# Designing a minibinder against an Ascidiaceihabitans response regulatory domain

The target was a response regulatory domain-containing protein from Ascidiaceihabitans.

Target sequence: MKCLIVEDDPQLCDILRALMEEMGHDAVCVHSIAAAMRKLACAKYELVVMEYQMPDGTTERLSDHVSMFCPNSRVIMITGNPVFIHGEHSVFTPGVDWLLRKPLPTRDLEALVSYAAKDVDHCPTAMMALP

Starting binder sequence: MDEEELEAYAFELLRNLVRSIRKSFPPDERPSPSELFKAGLERLKNYFESFDPEEYELSPEESQAYLKLKEEALKLFDEDPGKFEELIRRSLGQ

The predicted pose of the binder on its target:
Amino acid sequence: MKCLIVEDDPQLCDILRALMEEMGHDAVCVHSIAAAMRKLACAKYELVVMEYQMPDGTTERLSDHVSMFCPNSRVIMITGNPVFIHGEHSVFTPGVDWLLRKPLPTRDLEALVSYAAKDVDHCPTAMMALP
Amino acid sequence: MDEEELEAYAFELLRNLVRSIRKSFPPDERPSPSELFKAGLERLKNYFESFDPEEYELSPEESQAYLKLKEEALKLFDEDPGKFEELIRRSLGQ
């Protein structure tokens, strides 16, 4: 699976990249929303792992972009922001498939990445009616 | 991209966004199709109104494509929102 990691802390980004590579995935790190948008314009990613708060803003706009332009991508959002808590706030974050809170539970992340990899391997059947 | 293709693509973006919003709710708390259309349209408009391709270091070709799409999307949904709401309702009413 090709993964994009959007995290401003280079040390955490390196840890996340190493985790993805250990699981057999190809991972690219970026440290800003602008860099993430550039990568998404140039390549396809099956998984995007993003931090909520970045130096150039919050990633809500990035998740909106992925929702619209990358509907087959899966999104894991990682947050340390107590205001962005599951429930009501996660309800209005389109394009986020899973939410993890910091400090990051590595076992939960590995499980979600494994689940996302199986989802990508299962081609959706063309059973959905289109207008 | 011609005008007909651009219109179809703009609608596809709205549909994808509406489906993502719907998916972000638990199945027993999902808003109505009309509420989802309204929310999707508002978020799509906010996305394009705040979009600055120079901020994202896009190529000139990429920037032009996004700006043309922005212009079409904002114009299209203001001209006949009822048409696209009905199409969204059908897409979700399965």
């Amino acid at each position: 699976m090709k993964c994009l990691i959007v995290e401003d802390d280079p040390q955490l980004c390196d840890i996340l990249r190493a985790l993805m590579e250990e699981m057999g995935h190809d991972a690219v790190c970026v440290h800003s929303i602008a860099a993430a948008m550039r990568k998404l314009a140039c390549a396809k990613y099956e998984l995007v792992v993003m931090e909520y708060q970045m130096p150039d803003g919050t990633t809500e706009r990035l998740s909106d972009h992925v929702s619209m332009f990358c509907p087959n991508s899966r999104v894991i959002m990682i947050t340390g922001n107590p205001v962005f808590i599951h429930g009501e706030h996660s309800v209005f974050t389109p394009g986020v498939d899973w939410l993890l809170r910091k400090p990051l539970p590595t076992r939960d992340l590995e499980a979600l990445v494994s689940y996302a990899a199986k989802d990508v391997d299962h081609c959706p059947t063309a059973m959905m009616a289109l207008p | 991209m011609d005008e007909e293709e651009l219109e179809a693509y703009a609608f596809e973006l709205l549909r994808n966004l509406v489906r993502s919003i719907r998916k972000s709710f638990p199945p027993d708390e999902r808003p109505s199709p009309s509420e989802l259309f309204k929310a999707g349209l508002e978020r799509l408009k906010n996305y394009f109104e705040s979009f600055d391709p120079e901020e994202y270091e896009l190529s000139p070709e990429e920037s032009q494509a996004y700006l043309k799409l922005k212009e079409e999307a904002l114009k299209l949904f203001d001209e006949d929102p009822g048409k696209f709401e009905e199409l969204i309702r059908r897409s979700l009413g399965q």

Every structure and binding outcome here was computed, and none was measured.

## Helices 1 and 2 against target D64, M68 and P94

Design 1 made R43->Y/S50->I/F51->M/E55->L in the starting binder, the first parent. On helix 2, binder R43 had formed a salt bridge with target D64 and packed against target P94, while binder S50 made a backbone hydrogen bond to target R61. In the following loop, binder E55 grazed target A34 and R61, and binder F51 had no steady contact. The design was predicted to bind far more weakly, and no reliable pose emerged. Losing the salt bridge may have contributed, since tyrosine lacks arginine's charge.

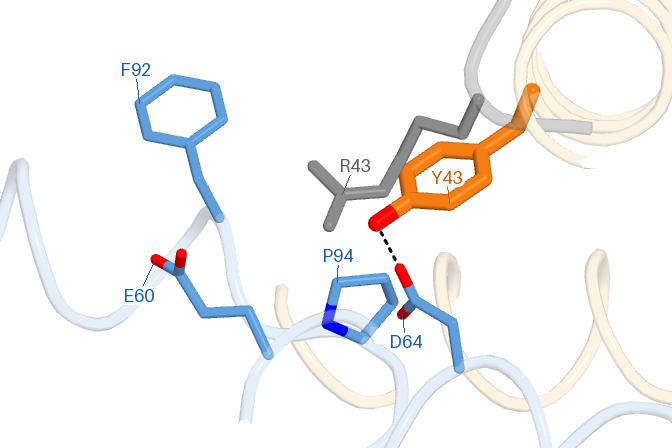
R43->Y is shown near target D64 and P94, with the old side chain gray, the new one orange and target residues blue. These views use one predicted model apiece and draw its polar contacts as dashes; the discussion ignores those that don't recur across predictions.

Design 2 carried N16->I/L17->G/Y66->F/L69->N. On helix 1, binder N16 had hydrogen-bonded to the backbone of target M68 and packed against target M68 and P71. Binder L17 also touched target M68, while binder Y66 and L69, on helix 3, met target F69. The result was a large predicted loss, with no dependable pose. Isoleucine cannot replace the amide's hydrogen bond, and glycine removes packing and destabilizes helices, so either could have mattered.

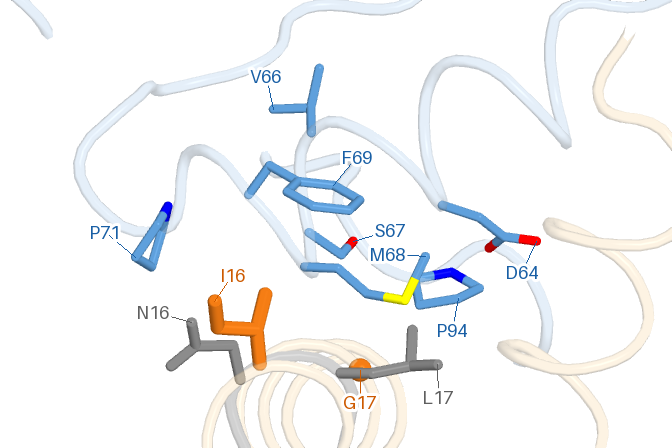
N16->I/L17->G is overlaid on the parent's pose near target M68 and P71.

Design 3 introduced S20->A/S24->M/L44->A/R89->E. On helix 1, binder S20 had rested on target P94 and binder S24 had only brushed target S90 and T93. Binder L44, on helix 2, packed against target M68, and binder R89, on helix 4, had no steady partner. Predicted binding was improved, and this design became the parent. Binder M24 now lay across target V91, T93 and P94, binder A20 still met the proline, and binder A44 only skimmed target M68. Methionine's long, nonpolar side chain plausibly covered surface beyond serine's reach, although no mutation was tested alone.

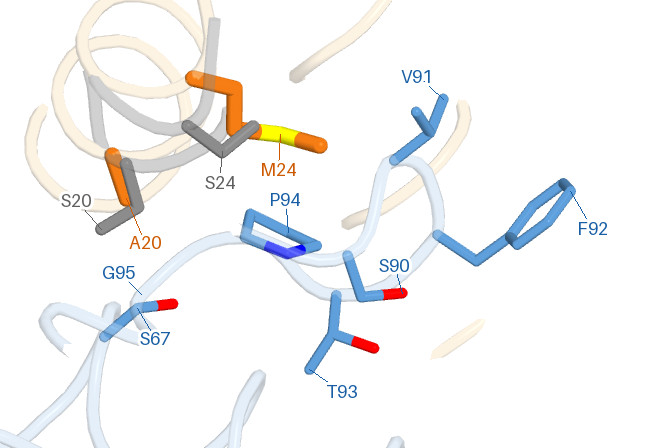
S24->M/S20->A is shown beside target V91, T93 and P94.

## The binder's loop and the target's F69 patch

Design 4 paired N46->S/L58->F. Binder N46, on helix 2, had no steady contact, and loop residue L58 lightly touched target M37, R38 and A41. Predicted binding was essentially unchanged, so the parent was kept. The phenylalanine packed against those same target residues, but binder Y66 lost its contact with target H65, perhaps offsetting any benefit.

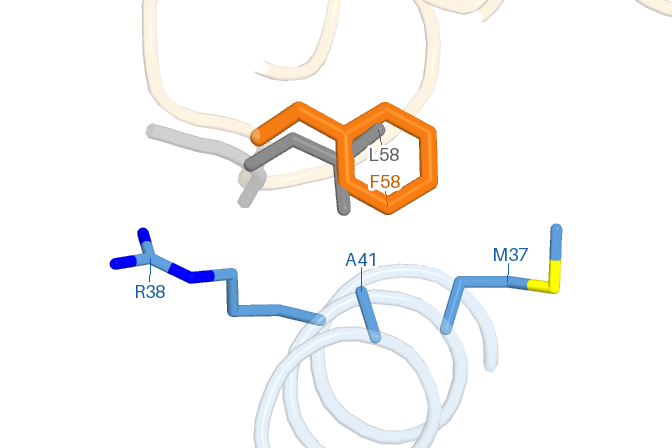
L58->F is shown with target M37, R38 and A41.

In design 5, the mutations were L13->R/Y47->W/F48->R/E57->D. Binder L13 had packed against target M68 and F69, and binder F48 against target F69. Binder Y47, on helix 2, touched target R61, H65, M68 and F69 and hydrogen-bonded to the histidine. Binder E57 lay against target A34 and A35, with a backbone hydrogen bond to the former. Predicted binding was sharply reduced, and the pose became uncertain. Arginines were probably costly against this hydrophobic patch, and tryptophan lacked the tyrosine's hydroxyl.

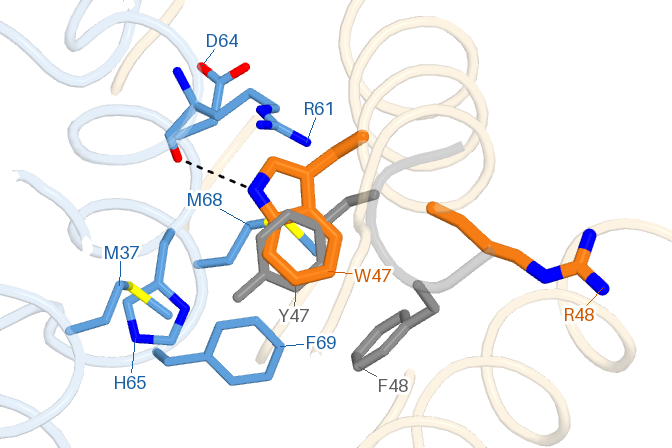
Y47->W/F48->R is shown near target H65, M68 and F69.

## Helix 1 and its neighbors

Design 6 combined E12->A/N16->A/A20->L/F51->G. Binder N16 had held the backbone of target M68, binder A20 sat on target P94, binder F51 now packed against target M37, and binder E12 grazed target L130. A large predicted loss followed, with no trustworthy pose. Possible causes included the missing hydrogen bond, the missing aromatic ring and crowding by leucine beside the proline.

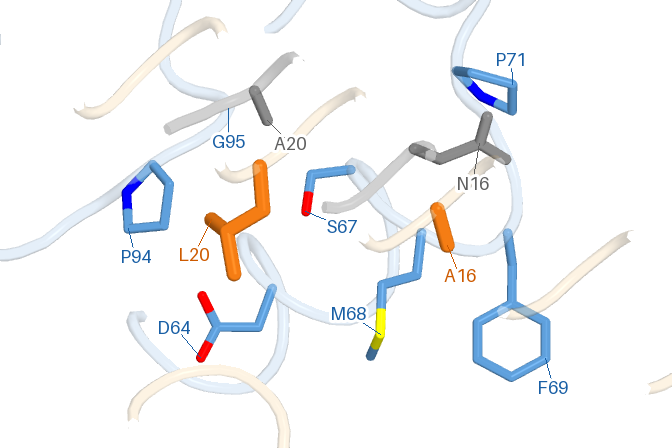
N16->A/A20->L is overlaid on the parent's pose near target M68, P71 and P94.

Design 7 made L17->M/S50->G. Binder L17 had packed against target M68 and P94, and binder S50 had made its backbone hydrogen bond to target R61. The design was predicted to bind about as tightly as the parent, which was retained. Binder M17 kept the leucine's contacts and also reached target D64. Target R61 lost its bond to binder position 50 and a salt bridge with binder E55, but gained a backbone hydrogen bond from binder Y47. These changes may have balanced.

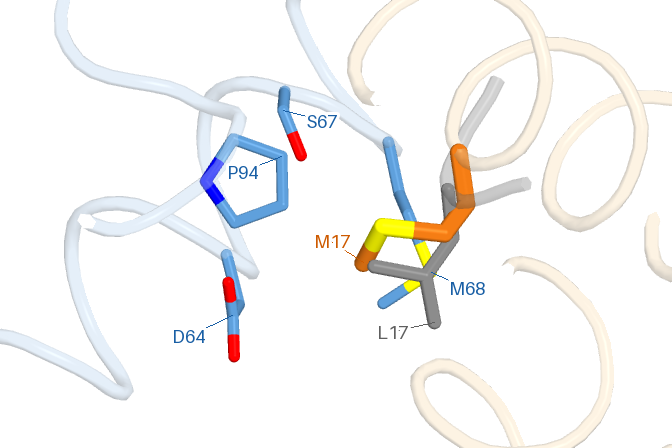
L17->M is shown among target D64, M68 and P94.

Design 8 tested L17->Y/A20->L. Both binder residues had touched target P94, and L17 also met target M68. It was predicted to bind much more weakly and had no convincing pose. Enlarging side chains one helical turn apart may have overfilled the space, particularly with a rigid aromatic ring.

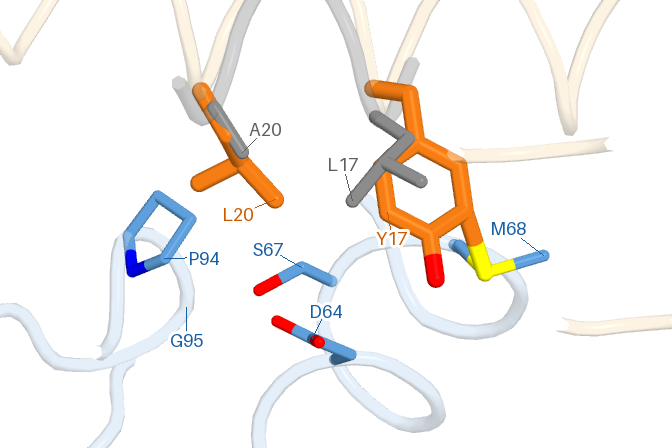
L17->Y/A20->L is shown near target S67, M68 and P94.

Design 9 contained L13->Y/M24->V/L58->N/L69->M. Binder L13 and L69 had packed against target F69, with L13 also on target M68. Binder M24 covered target V91, T93 and P94, while binder L58 brushed target M37, R38 and A41. Predicted binding fell steeply, leaving no reliable pose. Valine probably lacked methionine's reach, and tyrosine may have crowded the hydrophobic patch.

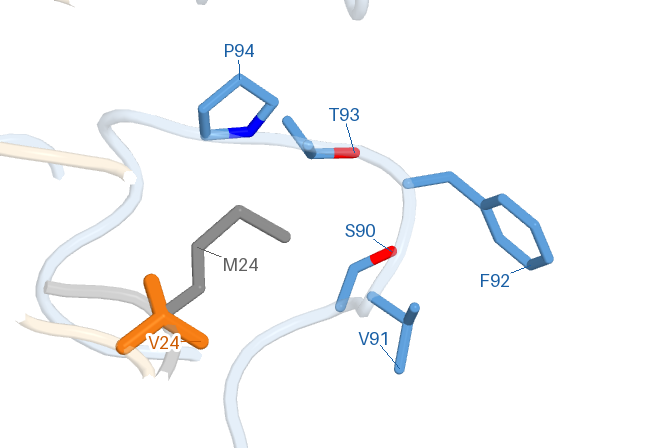
M24->V is overlaid on the parent's pose beside target V91, T93 and P94.

Design 10 introduced N16->Y/L17->S/K23->D/E62->W. Binder N16 and L17 had both engaged target M68. Binder K23 formed a salt bridge with target D97, despite lying near the like charge of target R74, and binder E62, on helix 3, paired with target R38. The outcome was a large predicted loss without a dependable pose. Aspartate could have repelled target D97, while the mutations at binder positions 16 and 17 likely sacrificed a hydrogen bond and nonpolar packing.

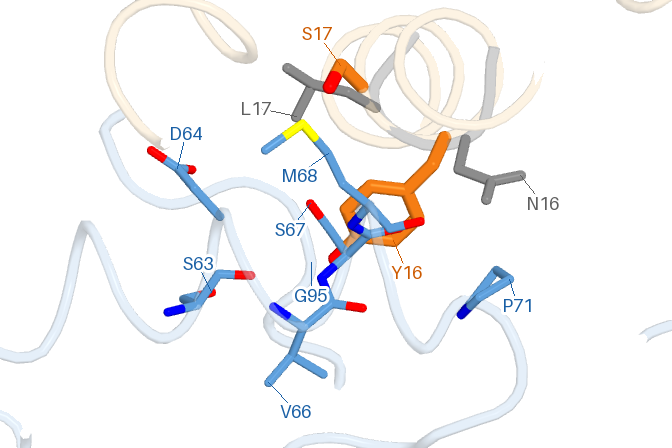
N16->Y/L17->S is overlaid on the parent's pose near target S67, M68 and P71.

Design 11 carried N16->F/Y56->W/Y66->F/L69->M. Binder N16 had bonded to the backbone of target M68, and loop residue Y56 had packed against target A34 and M37. Binder Y66 touched target H65 and F69, and binder L69 shared the latter. Predicted binding was greatly reduced, again with an uncertain pose. Every replacement of binder N16 had gone this way, suggesting that its amide mattered, though other mutations always accompanied it.

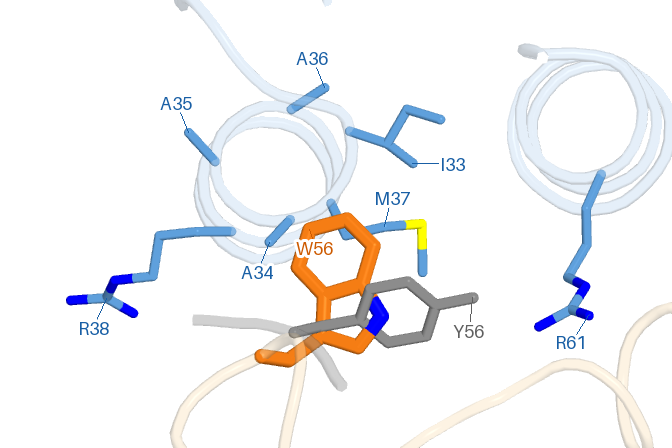
Y56->W is overlaid on the parent's pose near target A34, M37 and R38.

## Helix 3 and the loop beside target R38

Design 12 paired L17->M/E62->I. Binder L17 had packed against target M68 and P94, and binder E62 had formed the salt bridge with target R38. This design was predicted to bind more tightly and became the parent. Binder M17 again extended to target D64, while binder I62 only brushed target A41 and C42. Target R38 now packed against binder L58 and made a backbone hydrogen bond with binder Y56, although binder S50, E55 and E57 each lost an interaction. The loop may have settled more favorably once the arginine was released. Because L17->M had brought no gain alongside S50->G, the credit could not be assigned to methionine alone.

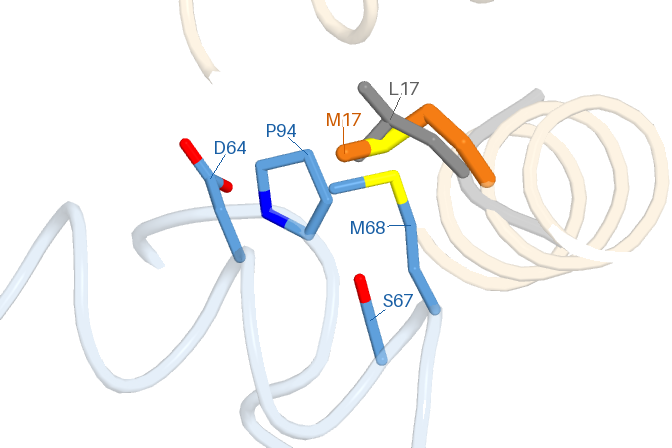
L17->M is shown with target D64, S67, M68 and P94.

Design 13 made L58->F/Y66->F. Binder L58 had rested on target R38, and binder Y66 on target H65 and F69. Predicted binding stayed about level, and neither mutation was kept. Binder F58 spread onto target M37 and A41, while binder F66 preserved the tyrosine's contacts. The hydroxyl thus seemed dispensable, making Y66->F an unlikely cause of the predicted losses in designs 2 and 11.

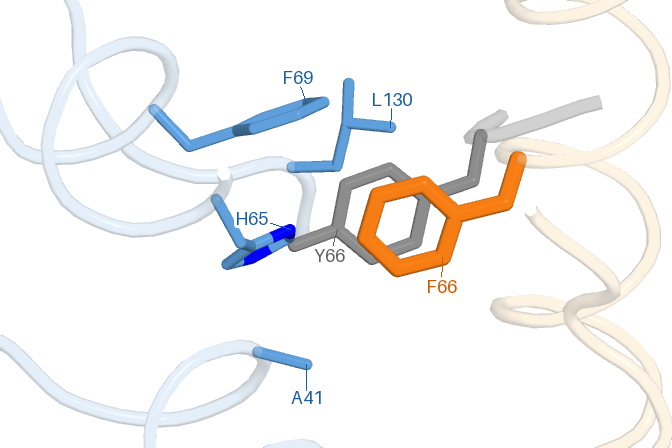
Y66->F is shown beside target H65 and F69.

In design 14, the mutations were E57->G/L87->E. Binder E57 had only grazed target R38, and binder L87, on helix 4, had no steady contact. There was no clear predicted gain or loss, so the parent remained. Glycine still grazed the arginine and the new glutamate found no partner, consistent with both positions being peripheral.

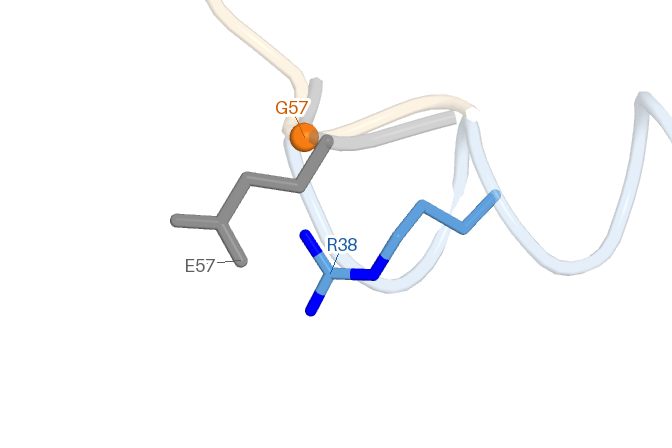
E57->G is shown near target R38.

Design 15 combined A20->M/K23->E/S50->R/Y56->H. Binder A20 had touched target P94, binder K23 had paired with target D97, and binder S50 had hydrogen-bonded to target R61. Binder Y56 packed against target A34 and M37, with a backbone hydrogen bond to target R38. Predicted binding was reduced, and the design was set aside. Binder H56 kept the tyrosine's contacts, but binder M20 met target S67 instead of the proline, and binder E23 had no steady partner. Binder R50 packed against target R61 without the hydrogen bond. The lost polar pairings and adjacent positive charges were plausible causes.

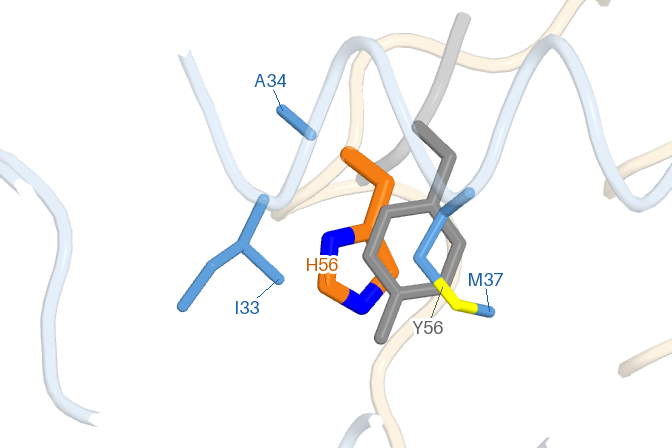
Y56->H is shown beside target I33, A34 and M37.

## The center and rim of the interface

Design 16 tested A44->M/Y47->L. Binder A44 had skimmed target M68, while binder Y47 hydrogen-bonded to target H65 and packed against target H65, M68 and F69. It was predicted to bind more weakly than the parent. Both new side chains touched target M68, but binder L47 neither made the hydrogen bond nor reached target F69. Binder Y9 and F48 also lost that phenylalanine, and binder M17 lost target P94. Extra packing on target M68 apparently could not compensate.

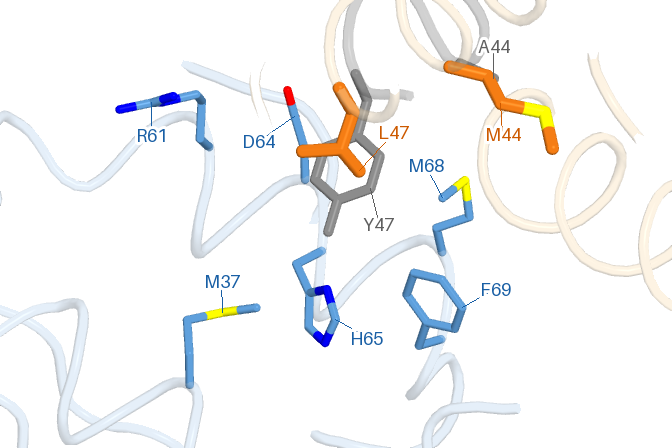
Y47->L/A44->M is shown around target H65, M68 and F69.

Design 17 introduced E12->K/M24->E/A44->L/F48->L. Binder E12 had no steady contact, and binder M24 covered target V91, T93 and P94. Binder A44 brushed target M68, and binder F48 packed against target F69. The predicted loss was large. Binder K12 reached target P71 and M127, and binder L44 packed against target M68, but binder E24 only grazed target F92 and T93, and binder L48 had no steady contact. Giving up hydrophobic packing in separate regions probably outweighed the additions.

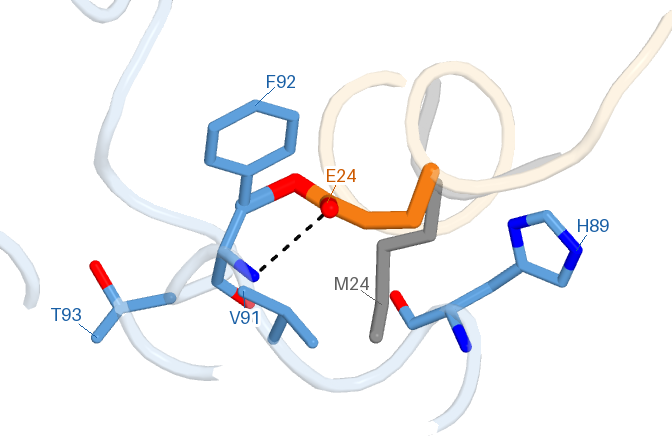
M24->E is shown near target V91, F92 and T93, with the parent overlaid on the new pose.

Design 18 made E12->L/I62->V. Binder E12 had lacked a steady partner, and binder I62 had lightly touched target A41 and C42. Predicted binding was effectively the same, and the parent was kept. Binder L12 found no partner either, and binder V62 just brushed target A41, suggesting that isoleucine's extra carbon contributed little.

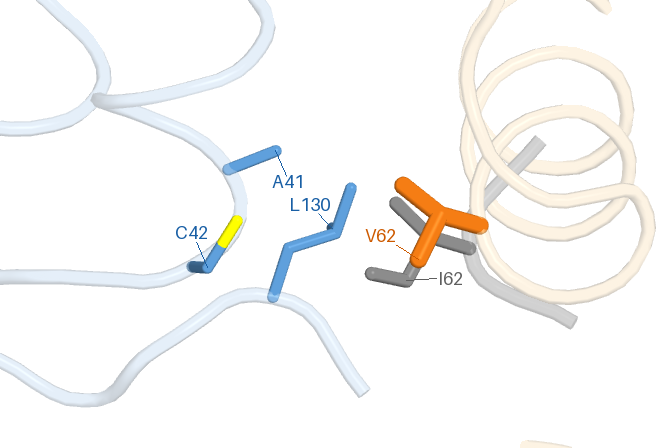
I62->V is shown near target A41 and C42.

Design 19 carried E12->K/M17->N/L58->I/A65->L. Binder M17 had packed against target D64, M68 and P94, and binder L58 against target R38. Binder E12 and A65 had no steady contacts. The design was predicted to bind far more weakly. Its pose shifted, with binder K12 hydrogen-bonding to target N72 and binder N17 retaining only target M68. Binder N16 moved its hydrogen bond from the backbone of target M68 to that of target P71, and binder L13 left target F69. The shorter, polar asparagine may have loosened the central packing while the lysine drew helix 1 aside.

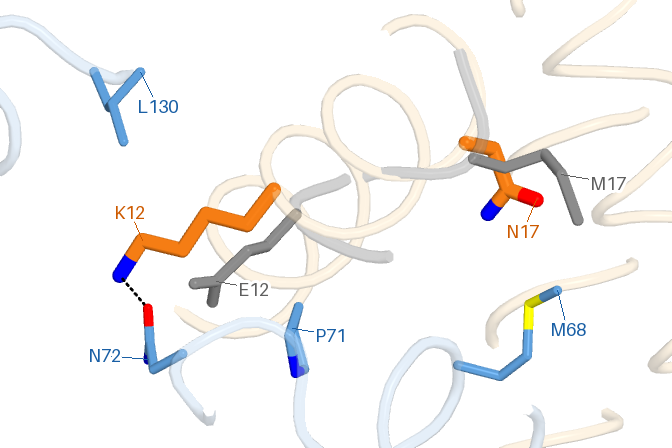
M17->N/E12->K is shown near target M68, P71 and N72, with the parent overlaid on the new pose.

## What the target wants from a binder

Design 12 was the best overall. It carried L17->M/S20->A/S24->M/L44->A/E62->I/R89->E, had a confidently modelled interface and was predicted to bind more tightly than the starting binder.

Final binder sequence: MDEEELEAYAFELLRNMVRAIRKMFPPDERPSPSELFKAGLERAKNYFESFDPEEYELSPEISQAYLKLKEEALKLFDEDPGKFEELIERSLGQ

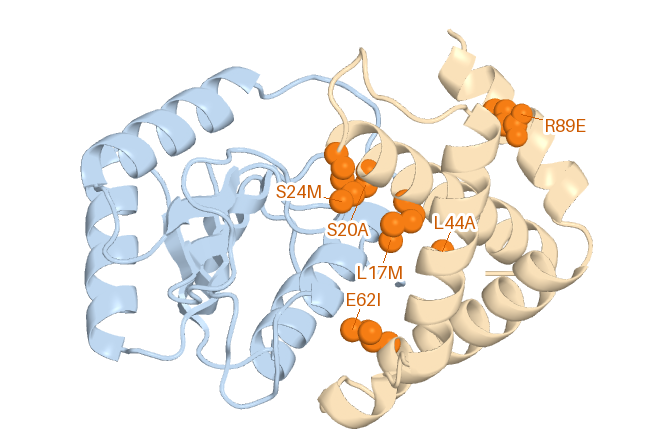
The final complex is shown with the target pale blue, the binder pale orange and side chains that differ from the start as orange spheres.

The predictions favored hydrophobic coverage of target M68 and F69 by binder Y9, L13, Y47, F48, Y66 and L69. Tyrosine suited binder position 47, where it also hydrogen-bonded to target H65, whereas phenylalanine seemed sufficient at position 66. Around target P94, they favored methionine at binder positions 17 and 24, a small residue at 20 and the untouched I21.

The favored polar anchors were binder N16 on the backbone of target M68, binder K23 with target D97, binder R43 with target D64 and binder S50 with target R61. Near target M37 and R38, binder F51, Y56 and L58 supplied packing, and isoleucine or valine served at binder position 62 without a salt bridge.

Since mutations always came in groups, the warnings remained inferences. The predictions disfavored replacing binder N16 or Y47, adding bulk at binder position 20, placing glycine, tyrosine or small polar residues at 17, shortening or charging 24, making 23 acidic, and putting arginine against the target's M68 and F69 patch.